Mutating a minibinder against an Alteromonadales globin

The target is a globin domain-containing protein from Alteromonadales: MSLTNNEKQLIKQSYTQITSATSNFAAIFYDCLFELAPLIRPMFVNERNVFEQHFNEIIATAVDKVNDFETIEESLLQLGRIHRNFGVNIGQFKVVKNALLLSIQYTLKQQCNEEIEQAWSHYYDCIAAVMIRGLETE

The starting binder has 69 residues: SLEEAYRIALLLAAWVAPHVYLRLKEEARRRGDDGEESDRRARAIAERVYRSLERKFRRRYERLRRARQ

The binder's first helix lies in a largely hydrophobic site lined by target Phe44, Leu79, Phe93 and Met131, among others. Its second helix covers target Met43, Phe51 and Ile82. All structures and effects here come from a model's assessment of the interface, not from measurement.

Each round mutates the template, the best design so far, which changes only where stated.

1. What does His19→Phe do in the first helix? Prediction: it outperforms the start in silico and becomes the template. Histidine hydrogen-bonds to target Glu57 and Thr61, whereas phenylalanine nestles among target Ile58, Thr61, Ala62 and Ile72. Broader nonpolar contact seems to repay the lost bonds.

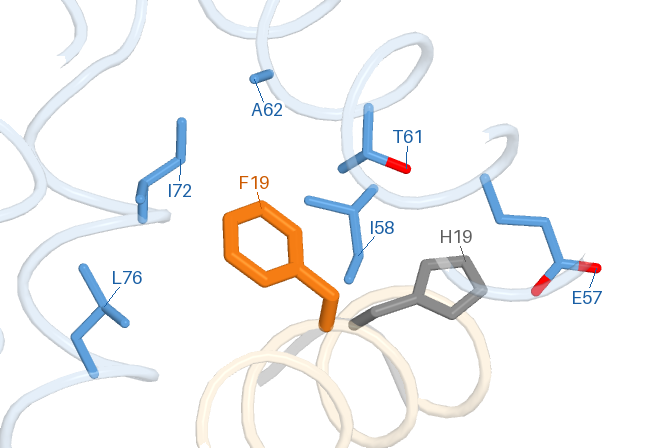
His19→Phe, with the old side chain gray, the new one orange, and target residues including Glu57, Ile58 and Thr61 blue. Only one of the repeated predictions is pictured each time, with dashes for its possible hydrogen bonds; the discussion ignores those that don't recur across predictions.

2. How about Pro18→Phe/Phe19→Arg? Prediction: the pair is computed to be neutral. Phe18 keeps target Ser75, Leu76 and Leu79 but loses His83. Arg19 leaves target Ile72 and forms a salt bridge with Glu57. Gains and losses may cancel, but the two effects cannot be separated.

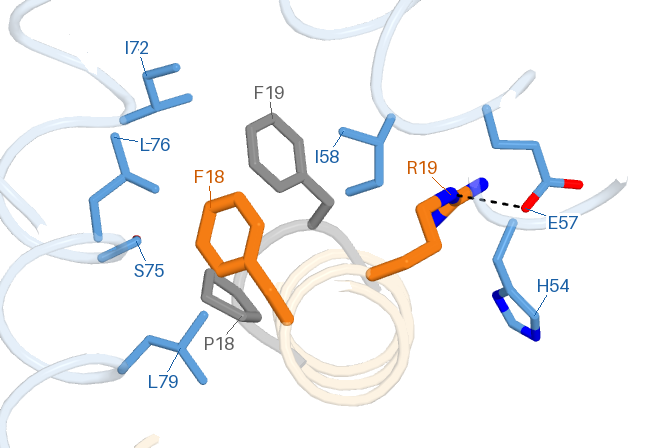
Pro18→Phe/Phe19→Arg near target Glu57, Ile58 and Leu79.

3. Does Leu2→Met matter, at the binder's N-terminal end? Prediction: it is expected to boost binding, and it joins the template. Both side chains merely graze target Leu39, so the contacts do not explain the gain.

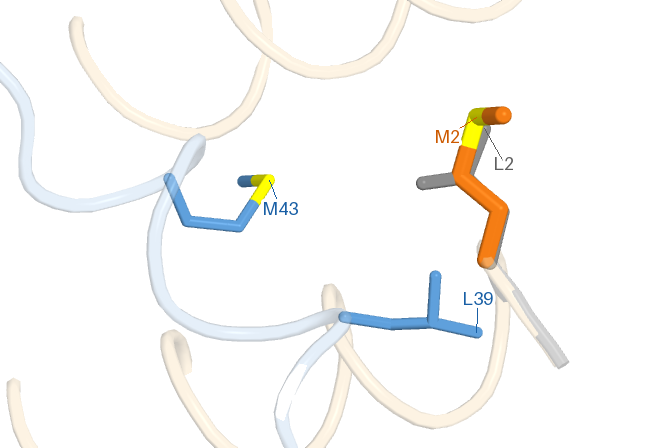
Leu2→Met near target Leu39 and Met43.

4. What follows from Tyr61→Leu in the second helix? Prediction: it underperforms badly in silico. Both residues rest on target Met43, but binder Arg7 loses its hydrogen bond to the target Phe86 backbone. A broad ring may hold the methionine better and so steady the whole binder.

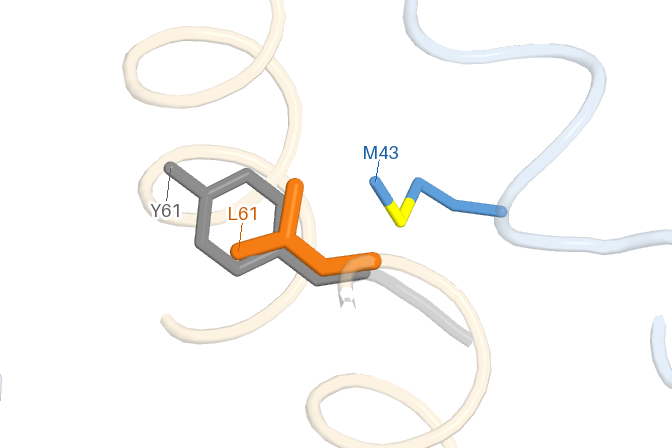
Tyr61→Leu beside target Met43.

5. And Ala5→Ile, early in the first helix? Prediction: little changes in silico. The larger side chain meets the same target residues, Leu39 and Ile40, suggesting room for bulk but no reward for it.

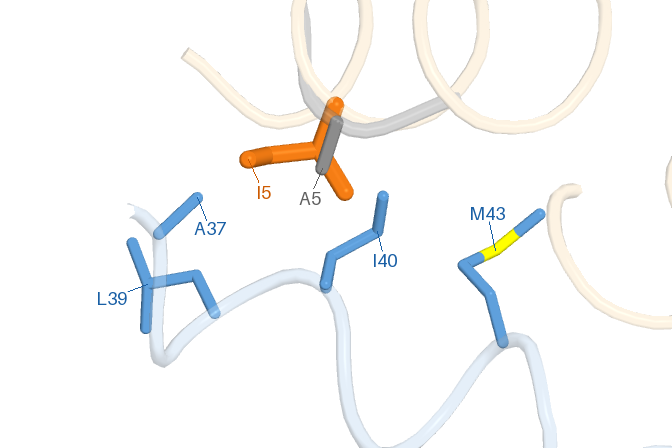
Ala5→Ile beside target Leu39 and Ile40.

6. Where does Phe19→Asp/Arg51→Glu lead? Prediction: this is expected to be a far weaker binder. Asp19 hydrogen-bonds to target His54 but abandons Thr61 and Ile72, while Glu51 loses arginine's hydrogen bond to the target Ile82 backbone. A carboxylate near target Ile58 and Glu57 could be costly, though this round alone cannot assign blame.

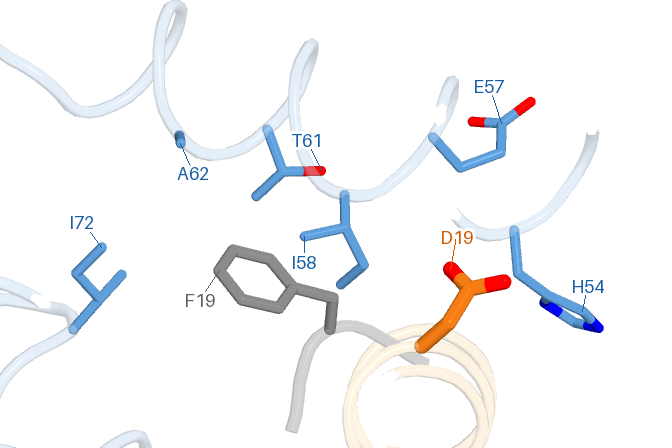
Phe19→Asp among target His54, Glu57 and Ile58.

7. How does Leu22→Tyr fare? Prediction: it is computed to be unfavorable. Tyrosine retains target Thr61, Thr71 and Ile72 and adds a hydrogen bond to Lys65, but loses Ser75. The long ring may fit less well than a compact aliphatic group.

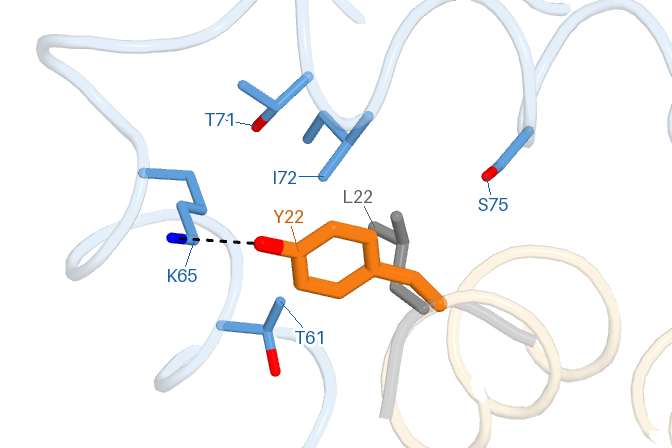
Leu22→Tyr near target Lys65, Ile72 and Ser75.

8. What about the same exchange earlier in the helix, Leu10→Tyr? Prediction: modelled binding diminishes sharply. Either residue touches target Phe86, but binder Ala14 now loses that ring, and binder Trp15 loses target Leu76 and Ala128. The extra bulk perhaps shifts the helix.

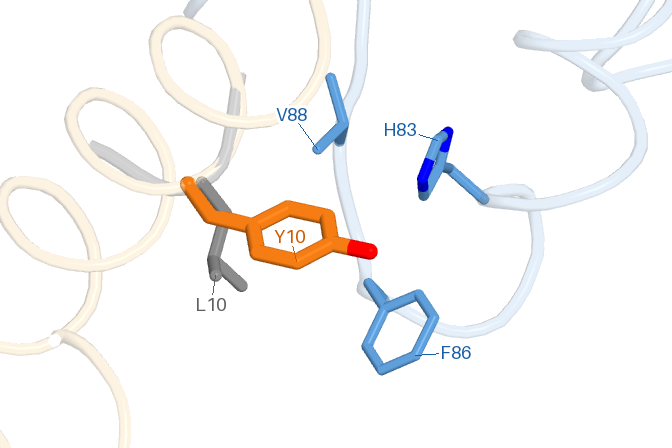
Leu10→Tyr near target His83, Phe86 and Val88.

9. What happens with Pro18→His? Prediction: it underperforms the template in silico. Histidine keeps target Ser75, Leu76 and Leu79 but loses His83, which also stops hydrogen-bonding to the binder's Ala14 backbone. Both losses accompanied the neutral pair in round 2, so histidine's polarity beside the leucines may matter more.

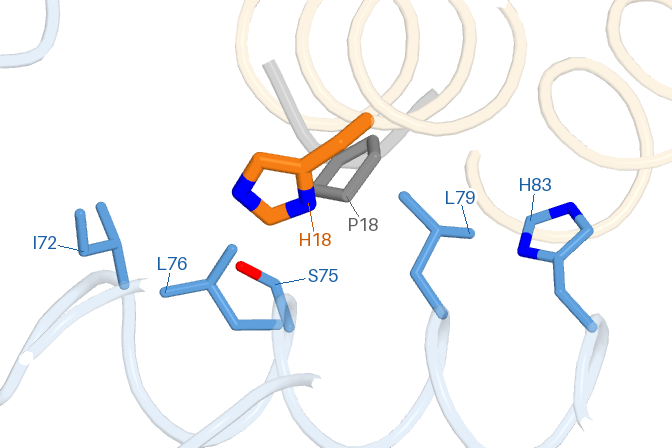
Pro18→His near target Leu76, Leu79 and His83.

10. What does Tyr50→Met/Phe57→Met do to the second helix? Prediction: the pair is computed to be strongly deleterious. Position 50 keeps target Ile82 but loses His83, and position 57 keeps target Met43 and Phe51 but loses Phe44. Flexible chains may substitute poorly for flat rings, though either mutation could dominate.

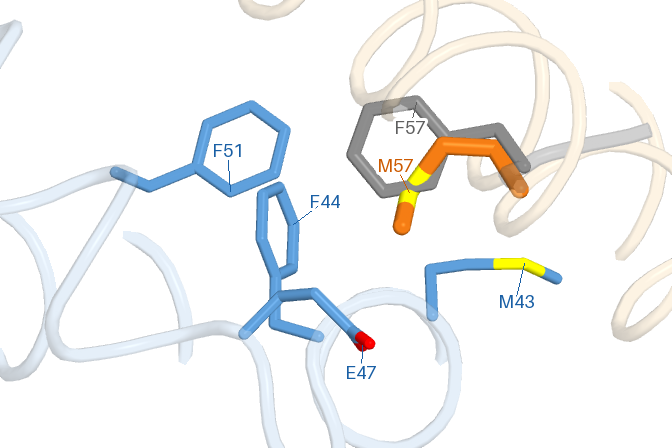
Phe57→Met among target Met43, Phe44 and Phe51.

11. What does Arg51→Glu do alone? Prediction: it roughly matches the template in silico. The hydrogen bond to the target Ile82 backbone disappears, and glutamate finds no lasting partner. That bond appears dispensable, pointing to Asp19 as the main liability in round 6.

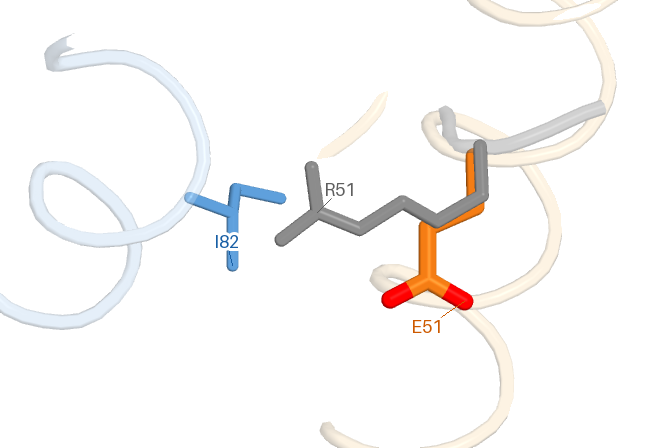
Arg51→Glu near target Ile82.

12. How does the design respond to Trp15→Lys/Lys56→Gly? Prediction: much weaker binding is expected. Lys15 keeps target Phe93 and hydrogen-bonds to Tyr124, but gives up Leu76, Ile127, Ala128 and Met131. Gly56 lets go of target Glu47. Burying a charge is probably expensive, and glycine may also loosen the second helix.

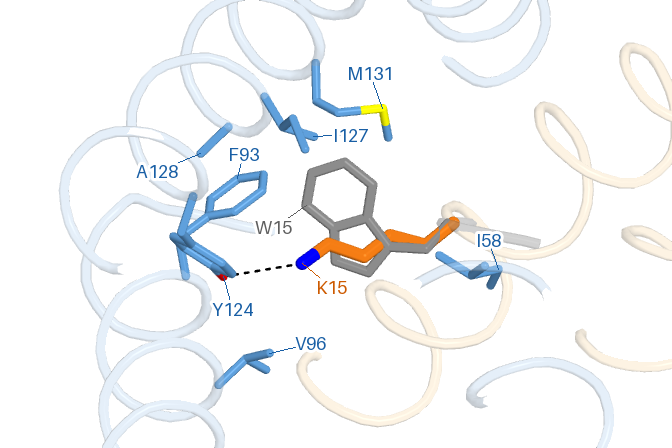
Trp15→Lys among target Phe93, Tyr124 and Met131.

13. What comes of Val16→Ala? Prediction: it is computed to be highly unfavorable. Valine leans on target His54, while alanine only brushes Ile58, and binder Ala13 loses target Phe51. Removing two methyl groups may leave a gap that unsettles neighboring residues.

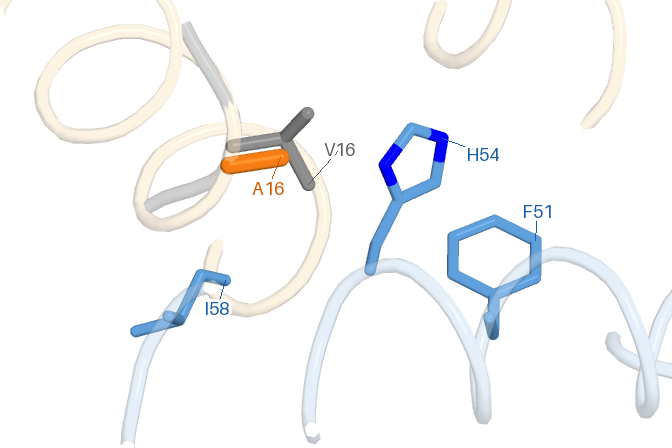
Val16→Ala near target Phe51, His54 and Ile58.

14. And Tyr21→Val? Prediction: it falls far below the template in silico. Tyrosine lies across target Ser75 and Leu79, whereas valine scarcely reaches Ser75. The short side chain probably leaves this surface uncovered.

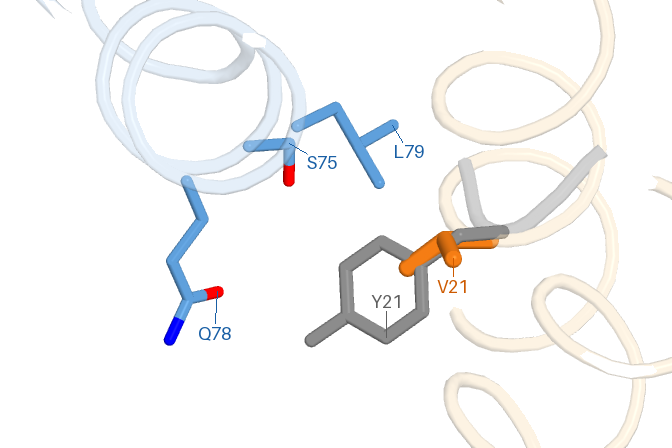
Tyr21→Val near target Ser75, Gln78 and Leu79.

15. What is the effect of Ala17→Val/Lys56→Gln? Prediction: the pair is expected to diminish binding greatly. Alanine skims target Leu79, Ile82 and His83, while valine presses on Leu79. Gln56 largely withdraws from target Glu47. Crowding or lost charge attraction could be responsible, and neither mutation is tested alone.

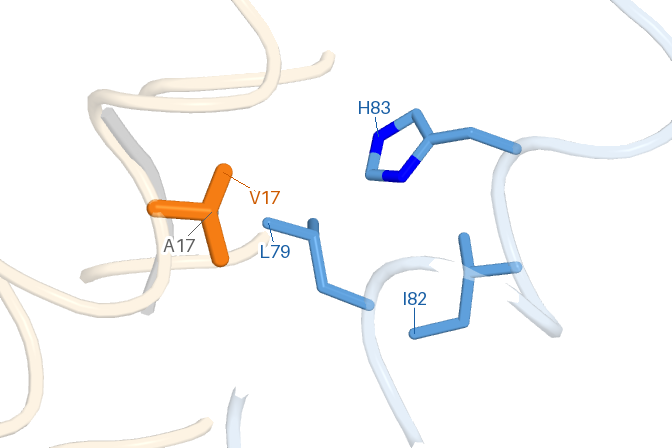
Ala17→Val near target Leu79, Ile82 and His83.

16. How does Trp15→Phe/Leu22→Ile compare? Prediction: the pair is computed to be beneficial, and both enter the template. Phe15 keeps target Phe93, Ile127 and Met131, trading Leu76 and Ala128 for Tyr124. Ile22 retains leucine's target partners, Thr61, Thr71, Ile72 and Ser75. The nonpolar shapes may fit better, but neither can claim the credit separately.

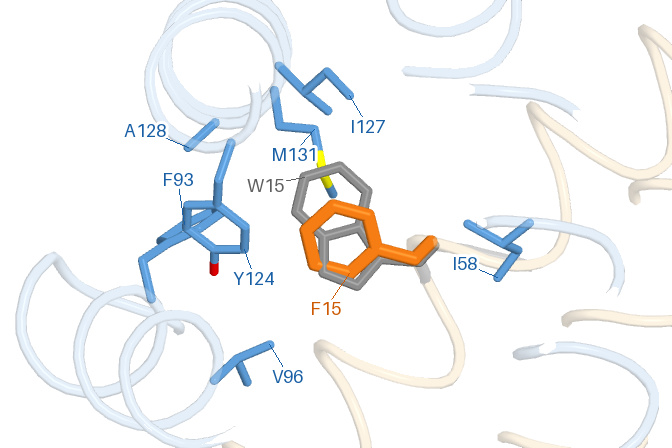
Trp15→Phe among target Phe93, Tyr124, Ile127 and Met131.

17. What does removing a hydroxyl with Tyr50→Phe do? Prediction: it is neutral in silico. The ring keeps target Ile82 and adds His83 and Phe86, while binder Leu10 loses target Phe86. The hydroxyl seems unnecessary.

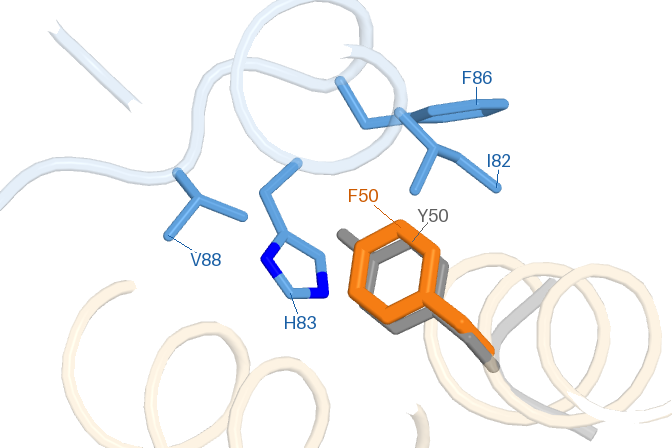
Tyr50→Phe near target Ile82, His83 and Phe86.

The best design is the template from round 16, carrying Leu2→Met/Trp15→Phe/His19→Phe/Leu22→Ile. It far outperforms the start in silico, and its interface is predicted with confidence.

Its sequence is: SMEEAYRIALLLAAFVAPFVYIRLKEEARRRGDDGEESDRRARAIAERVYRSLERKFRRRYERLRRARQ

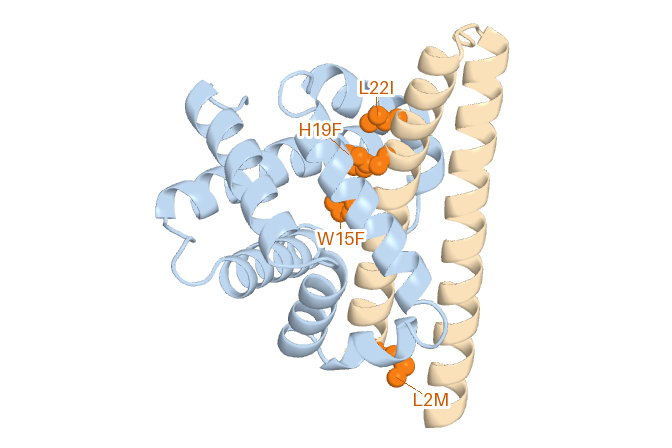
The final complex, with the target pale blue, the binder pale orange and the mutated side chains as orange spheres.

What does this target want from a binder? The predictions favor a closely fitted, mostly nonpolar first helix. That means an aromatic ring at 15 against target Phe93 and Met131, phenylalanine at 19 against target Ile58 and Ile72, and a branched aliphatic residue at 22. They also favor keeping binder Leu10, Val16, Pro18 and Tyr21, along with Met2, whose benefit is unexplained. On the second helix they favor Tyr61 against target Met43 and, taken together, rings at 50 and 57. Binder positions 5 and 51 appear more tolerant.

The predictions disfavor trimming binder positions 16, 21 or 61, and placing tyrosine at 10 or 22 or histidine at 18. Aspartate at 19 is probably harmful, while lysine at 15, valine at 17 and the loss of Lys56 are suspect only from paired mutations. Across these rounds, a new hydrogen bond is not predicted to make up for lost nonpolar fit.